# Reading a nanobody interface through its side-chain replacements

The target was a bacterial carrier domain-containing protein: MATELTPTEKIIRDFLLEEILYDKQLADLGPQDLLLENELMDSISIMQTVAFCEQIFEISIPEEELLPDHFENIRAISQLVERQLADKRASQ

The starting nanobody (numbered sequentially, not by an antibody scheme): QVQLVESGGGLVQPGRSLRLSCAASGYSIRFLDMAWYRQAPGKQRELVASITSDGDTNYADSVKGRFTISRDNGKNTVYLQMNSLKPEDTAVYYCNVQYPDYWGQGTQVTVSS

Modelled complex:
Amino acid sequence: MATELTPTEKIIRDFLLEEILYDKQLADLGPQDLLLENELMDSISIMQTVAFCEQIFEISIPEEELLPDHFENIRAISQLVERQLADKRASQ
Amino acid sequence: QVQLVESGGGLVQPGRSLRLSCAASGYSIRFLDMAWYRQAPGKQRELVASITSDGDTNYADSVKGRFTISRDNGKNTVYLQMNSLKPEDTAVYYCNVQYPDYWGQGTQVTVSS
Repeated sequence: MATELTPTEKIIRDFLLEEILYDKQLADLGPQDLLLENELMDSISIMQTVAFCEQIFEISIPEEELLPDHFENIRAISQLVERQLADKRASQ
Repeated sequence: QVQLVESGGGLVQPGRSLRLSCAASGYSIRFLDMAWYRQAPGKQRELVASITSDGDTNYADSVKGRFTISRDNGKNTVYLQMNSLKPEDTAVYYCNVQYPDYWGQGTQVTVSS
């Protein structure tokens, strides 16, 4: 199985590498690489990532979704985003 | 919300050049793959050129060597340089963010003597 990212995951990865994790000397970041257990992200960087996702995908991420499990890796963040996109379509 | 506004279209003679601009607002395009599409009357919308966030480009065969897509992330703008224009290039040209899928309103390009 290729380690190719979905379009949502790619946008999130590129943001993380360039805006959040630029000082960590990372060449790449896979969709299941741990962000919290490796202390790559903290509460501030989580909120910056939430703000980015809300803006670029035109979604609202409720405070109750801001759980550690949802930010453990890029795939988890992407799944949160996709759930909010699905919720947005259902409420229209 | 990413919003896209095209400009630079108009009426030109065959063989001349035009430069289209696509100004984006709402968020930076630097993480986004961008494209130009066109639609002539009675035809399906077709890809003209695309440029990835990393700068890799792709072109429709009908425009290779004549058109150049470029991006200026500092100005949040994408360009389409159209050289050696032909009557067959007559169309409405649309700027596009390929994902999430966003479209501009389009700008008319007419190539006629």

All structures and binding changes here were computed predictions, with nothing measured in the lab.

## Step 1: Gln98→Glu/Pro100→Leu

Adding Gln98→Glu/Pro100→Leu to the binder was predicted to make binding much weaker. In CDR3, Gln98 had made no lasting target contact, while Pro100 had rested against the target's Phe57. The variant could not be placed reliably. Proline restricts the backbone, so losing it may have loosened the loop.

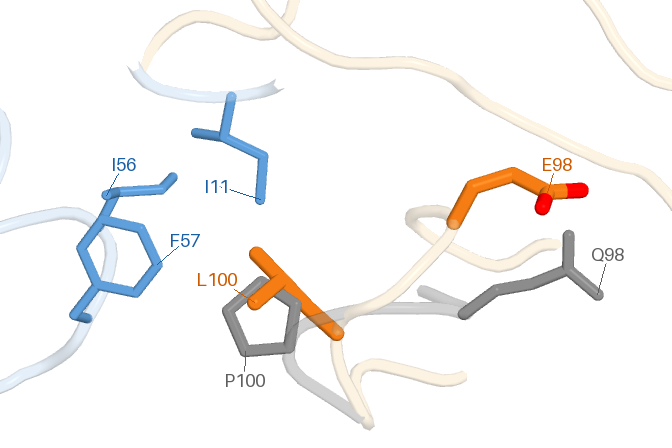
Pro100→Leu/Gln98→Glu near target Ile11, Ile56 and Phe57, with old side chains gray, new ones orange and target residues blue. In every panel, a dashed line is a polar contact in that particular model; the text counts only contacts that most of the models share.

## Step 2: Tyr27→Leu/Phe31→Leu/Tyr99→Gln

The modelling marked Tyr27→Leu/Phe31→Leu/Tyr99→Gln as binding the target far worse. In CDR1, Tyr27 had lain against target Phe52, Gln55 and Ile56, and Phe31 against Asp14, Phe15, Glu18, Glu19 and Phe52. CDR3's Tyr99 had covered target Pro7, Thr8, Ile11 and Phe57. Removing all these rings probably cost too much nonpolar contact, and no dependable complex emerged.

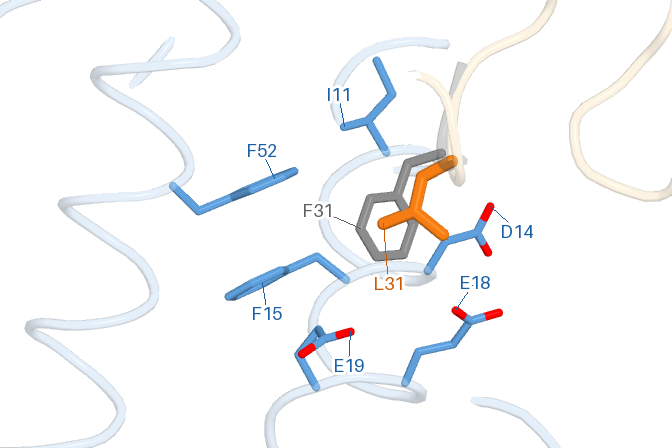
Phe31→Leu, overlaid on the earlier pose, near target Phe15, Glu18 and Phe52.

## Step 3: Tyr27→Arg/Asp33→Thr

The Tyr27→Arg/Asp33→Thr variant was expected to lose much of its affinity. Its position on the target was uncertain. The binder's Asp33 had no regular contact to lose, so suspicion fell on Arg27, a charge where a ring had met the target's greasy Phe52 and Ile56.

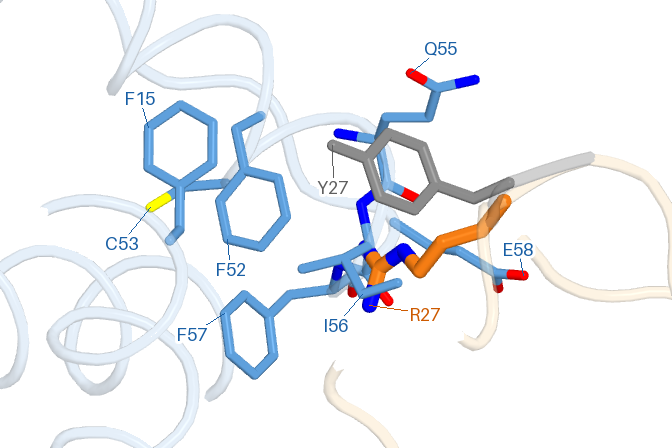
Tyr27→Arg, overlaid on the earlier pose, near target Phe52, Gln55 and Ile56.

## Step 4: Tyr27→Ile/Pro100→Gly

With Tyr27→Ile/Pro100→Gly, computed affinity was sharply lowered relative to the running best. No convincing pose was found. Isoleucine kept binder position 27 hydrophobic but lacked a flat face, while glycine removed the ring that had met target Phe57 and presumably made CDR3 floppier.

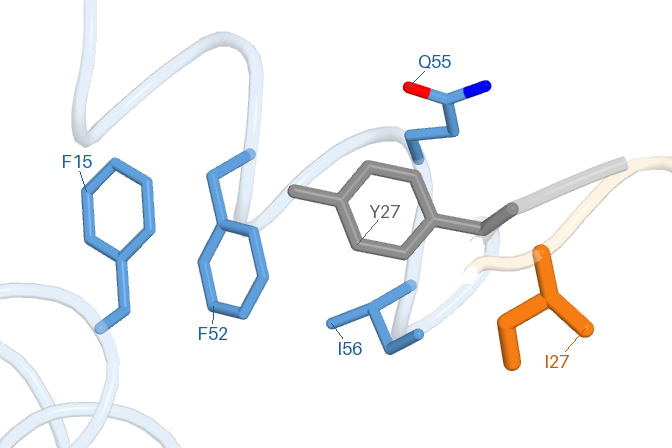
Tyr27→Ile, overlaid on the earlier pose, near target Phe52, Gln55 and Ile56.

## Step 5: Arg30→His/Tyr99→Trp/Tyr102→Met

The binder bearing Arg30→His/Tyr99→Trp/Tyr102→Met underperformed the running best in the prediction. His30 hydrogen-bonded to target Glu18, where arginine had formed a salt bridge. Trp99 kept tyrosine's hydrogen bond to target Thr8 and still touched Pro7, but traded Ile11 and Phe57 for Leu85. Met102 only grazed the target, whereas tyrosine had bonded to the Ile56 backbone and leaned on Glu58. Any of these losses could have contributed.

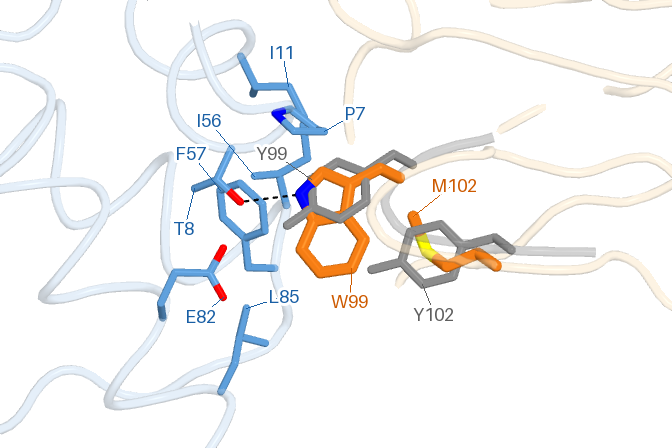
Tyr99→Trp/Tyr102→Met near target Pro7, Thr8, Ile56, Phe57 and Leu85.

## Step 6: Tyr27→Phe/Leu32→Pro

Predicted affinity after Tyr27→Phe/Leu32→Pro stood far below that of the running best. The binder had no trustworthy placement. Position 27 lost only a hydroxyl, so the likelier cause was Pro32, which replaced a leucine touching target Ile56 and may have distorted CDR1.

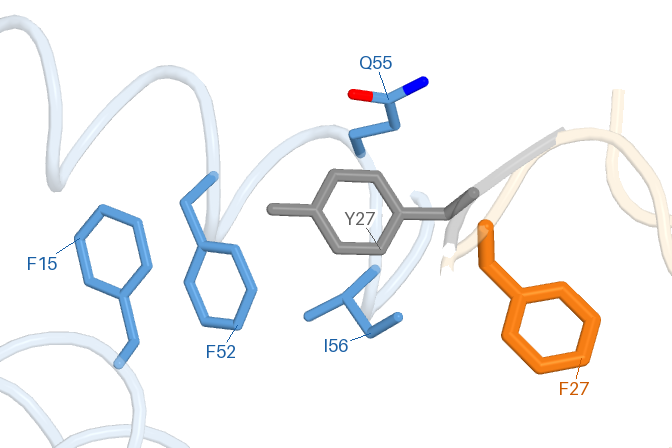
Tyr27→Phe, overlaid on the earlier pose, near target Phe52, Gln55 and Ile56.

## Step 7: Ser28→Ile/Gln98→Glu/Tyr99→Phe

Introducing Ser28→Ile/Gln98→Glu/Tyr99→Phe was predicted to tighten binding. Ile28 reached target Ile56, adding hydrophobic contact where serine had offered no steady contact. Phe99 gave up the hydrogen bond to target Thr8 but kept tyrosine's packing, suggesting that the ring mattered more than the hydroxyl. Elsewhere, binder Val2 gained a backbone hydrogen bond with target Glu58, and binder Tyr27 lost touch with target Phe52 and Gln55.

Glu98 stayed off the interface, and its presence here pointed to Pro100→Leu as the likelier problem in step 1. No single replacement could claim the gain, and all three were carried into the new running best.

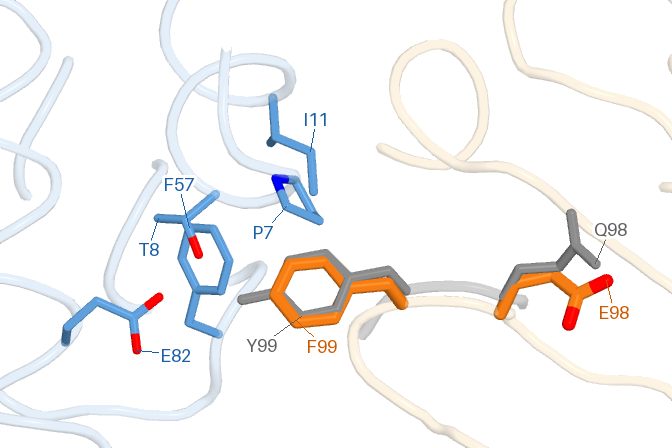
Tyr99→Phe/Gln98→Glu near target Pro7, Thr8, Ile11 and Phe57.

## Step 8: Gly26→Pro/Leu32→Ile

Gly26→Pro/Leu32→Ile made the modelled binder bind worse. Pro26 pressed against target Gln55, which glycine had only brushed, and Ile32 still met target Ile56. These contacts did not explain the drop, though proline and a β-branched residue could both have strained CDR1.

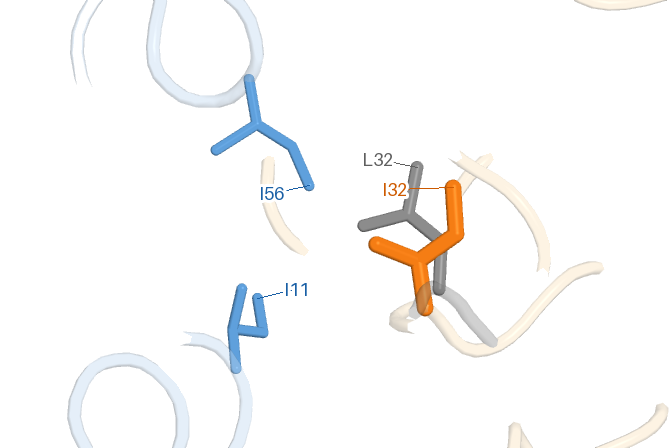
Leu32→Ile near target Ile11 and Ile56.

## Step 9: Phe31→Ala/Phe99→Lys/Pro100→Ile

The Phe31→Ala/Phe99→Lys/Pro100→Ile variant was predicted to suffer a large loss of affinity. It did not settle convincingly on the target. Alanine could hardly fill the ring's place against target Phe15 and Phe52, lysine brought charge to the nonpolar patch around Ile11 and Phe57, and CDR3 lost its proline too.

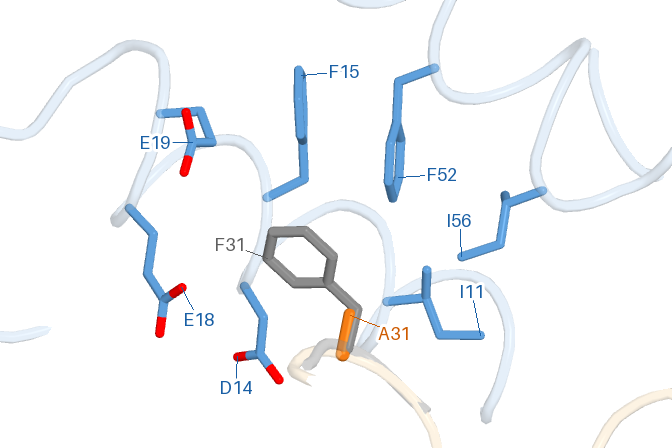
Phe31→Ala, overlaid on the earlier pose, near target Phe15, Glu18 and Phe52.

## Step 10: Arg30→Lys/Asp101→Gly

Relative to the running best, Arg30→Lys/Asp101→Gly raised the computed affinity. Arg30 had by then been forming salt bridges with target Glu18 and Glu19, and Lys30 kept only the one to Glu19. Neither residue at binder position 101 held a lasting contact, so the contacts left the gain unexplained. Shedding a negative charge might have suited this acidic target, or glycine might have relaxed CDR3. Both replacements joined the running best.

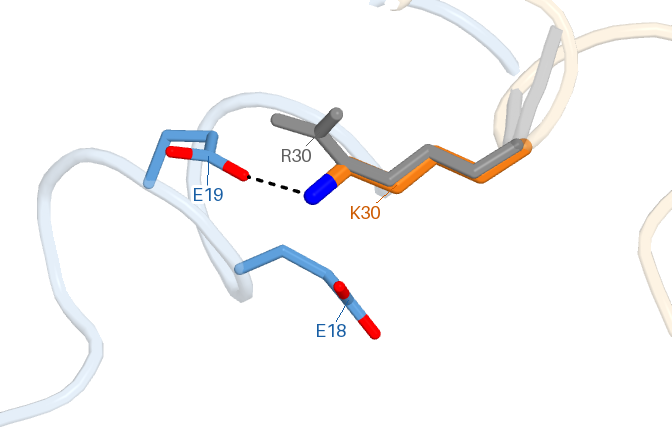
Arg30→Lys near target Glu18 and Glu19.

## Step 11: Ile28→Ala/Phe31→Asn/Pro100→Thr

The binder carrying Ile28→Ala/Phe31→Asn/Pro100→Thr fell far short of the running best in the modelling. No reliable pose remained. Alanine shortened a side chain that had reached target Gln55 and Ile56, while polar residues took over the contact sites facing target Phe15, Phe52 and Phe57. Too little hydrophobic surface was probably left.

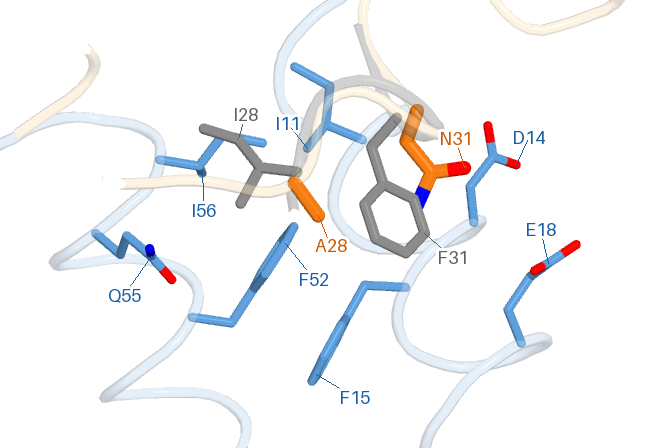
Phe31→Asn/Ile28→Ala, overlaid on the earlier pose, near target Phe15, Phe52, Gln55 and Ile56.

## Step 12: Phe31→Trp/Phe99→Leu

Expected affinity after Phe31→Trp/Phe99→Leu was well below that of the running best, a large drop. The binding arrangement was uncertain. Both positions stayed hydrophobic, so shape seemed to matter: tryptophan may have been too bulky beside target Phe15 and Phe52, or leucine too small to span Pro7, Ile11 and Phe57.

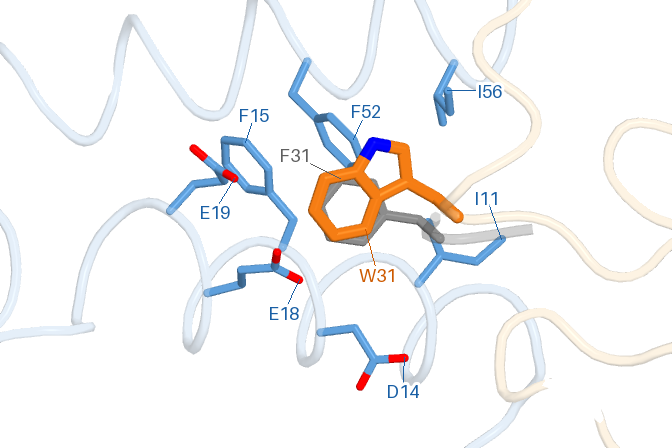
Phe31→Trp near target Phe15, Glu18 and Phe52.

## Step 13: Leu32→His/Ser53→Leu

Adding Leu32→His/Ser53→Leu was expected to weaken binding greatly. The variant had no credible placement. Histidine put a polar ring where leucine had met target Ile56, and leucine in CDR2 could not make Ser53's side-chain hydrogen bond to target Lys10. Each apparently mismatched the polarity of its site.

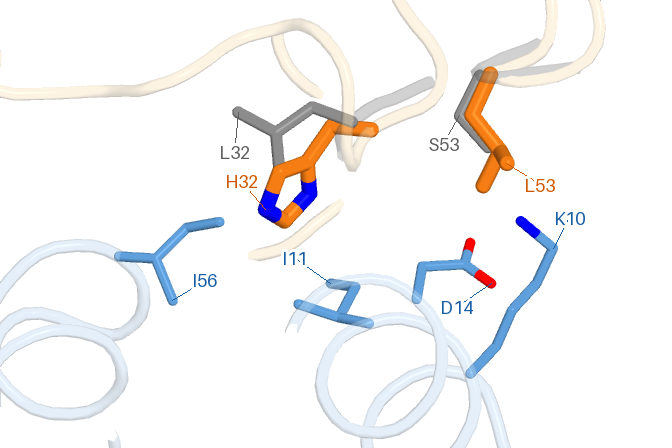
Leu32→His/Ser53→Leu, overlaid on the earlier pose, near target Lys10 and Ile56.

## Step 14: Phe31→Tyr/Pro100→Leu

The prediction had Phe31→Tyr/Pro100→Leu binding the target much worse. Tyr31 kept target Asp14, Phe15 and Phe52 and hydrogen-bonded to Glu19, but left Glu18. Leu100 still touched target Phe57, yet binder Phe99 lost Thr8 and Ile11, and binder Val2 stopped packing against Glu58. This fitted the idea that Pro100 helped position its neighboring ring, though Tyr31 could also have shifted the binder.

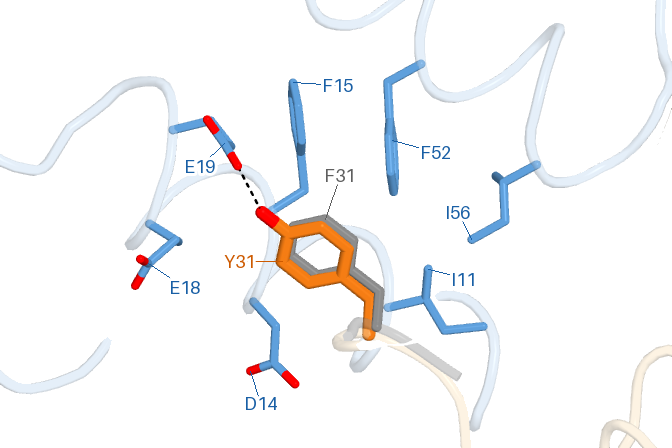
Phe31→Tyr near target Asp14, Phe15, Glu19 and Phe52.

## Step 15: Leu32→Phe/Ser53→Val

The Leu32→Phe/Ser53→Val variant lost a great deal of predicted affinity. Its pose could not be determined with confidence. Phenylalanine may have crowded target Ile56, and valine, like leucine in step 13, had no hydroxyl to offer target Lys10.

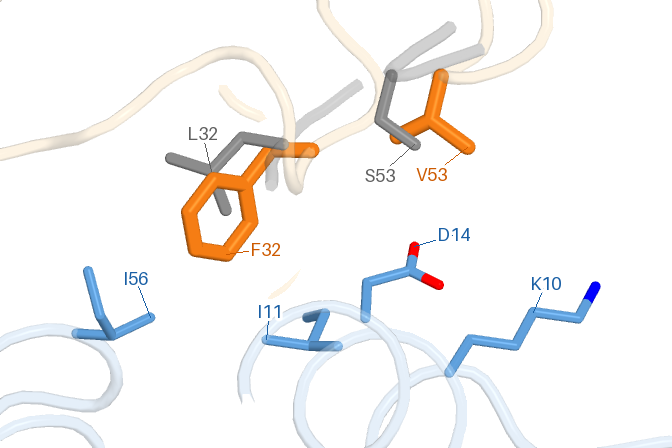
Leu32→Phe/Ser53→Val near target Lys10, Asp14 and Ile56.

## Step 16: Asp54→Tyr/Phe99→Val/Tyr102→Lys

With Asp54→Tyr/Phe99→Val/Tyr102→Lys, modelled affinity was steeply lowered. In CDR2, Asp54 had paired with target Lys10 while sitting near the like-charged Asp14. Tyr54 instead lay against Lys10 and hydrogen-bonded to target Arg13 and Asp14. Lys102 formed a salt bridge with target Glu58 but lost the bond to the Ile56 backbone.

Val99 no longer reached target Thr8 or Phe57, and binder Ile28 left target Ile56. New contacts, including binder Lys30 with target Glu18 and binder Leu32 with target Ile11, apparently could not offset the losses.

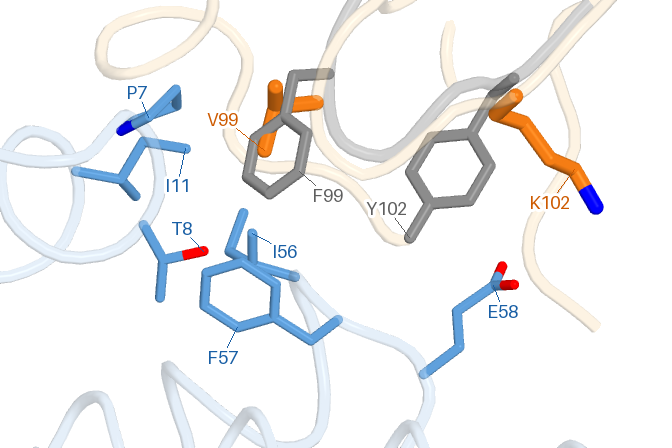
Phe99→Val/Tyr102→Lys near target Pro7, Ile11, Phe57 and Glu58.

## Step 17: Leu32→Val/Ser53→Asn

The binder with Leu32→Val/Ser53→Asn was computed to do worse than the running best. Val32 still touched target Ile56, and Asn53 kept the hydrogen bond to target Lys10 while adding one to Asp14. The contacts gave no clear reason for the decline, although valine shared the β-branching of isoleucine in step 8.

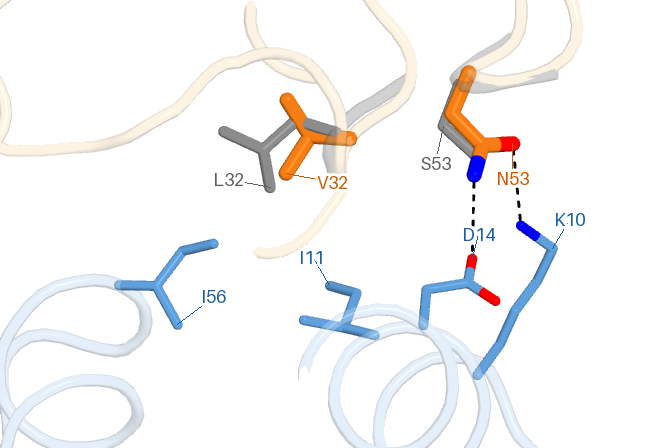
Ser53→Asn/Leu32→Val near target Lys10, Asp14 and Ile56.

## Step 18: Gly26→Tyr/Phe31→Arg/Phe99→Tyr

Predicted affinity after Gly26→Tyr/Phe31→Arg/Phe99→Tyr stood far beneath that of the running best. Tyr26 only skimmed target Gln55, and Tyr99 regained its hydrogen bond to target Thr8. Arg31 formed a salt bridge with target Glu19 and still touched Phe15 and Phe52, but lost Asp14 and Glu18. Since the starting binder had accommodated Tyr99, the likeliest cause seemed to be exchanging Phe31's ring for a flexible, charged chain.

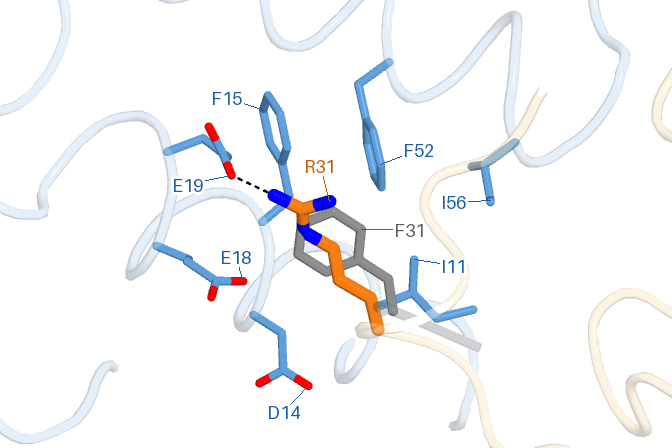
Phe31→Arg near target Phe15, Glu19 and Phe52.

## The resulting design

The best design overall came from step 10 and carried Ser28→Ile/Arg30→Lys/Gln98→Glu/Tyr99→Phe/Asp101→Gly. It was predicted to bind far better than the start, with moderate confidence in its interface.

Its sequence: QVQLVESGGGLVQPGRSLRLSCAASGYIIKFLDMAWYRQAPGKQRELVASITSDGDTNYADSVKGRFTISRDNGKNTVYLQMNSLKPEDTAVYYCNVEFPGYWGQGTQVTVSS

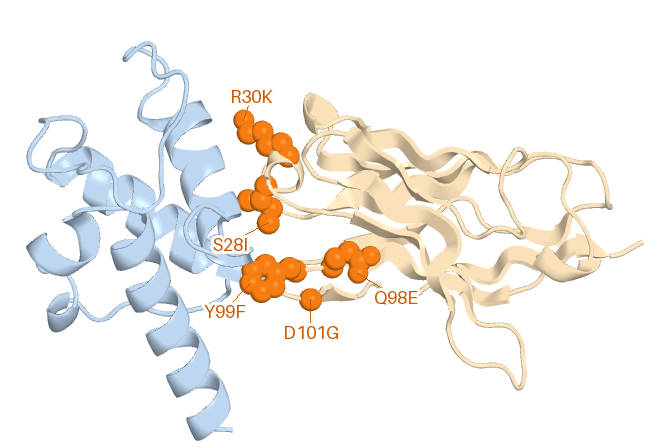
The whole final complex, with the target pale blue, the binder pale orange and side chains that differ from the start as orange spheres.

## What this target wants from a binder

The predictions favored close-fitting hydrophobic side chains against the target's helices: binder Phe31 on target Phe15 and Phe52, Phe99 on Pro7, Ile11 and Phe57, Pro100 on Phe57, and Ile28 and Leu32 on Ile56. Around these, they favored a positive residue at binder position 30 for target Glu19, Ser53 and Asp54 for target Lys10, and Tyr102 for the target's Ile56 backbone and Glu58, which the binder's N-terminus also contacted.

They argued against replacing binder Phe31, Leu32 or Pro100, putting anything but phenylalanine or tyrosine at 99, or making 53 nonpolar. Variants replacing Tyr27 also fared badly, although it no longer held a steady contact in the final model. Replacements always came in groups, so each preference was an inference, but new hydrogen bonds and salt bridges repeatedly failed to rescue modelled binding when the hydrophobic core was disturbed.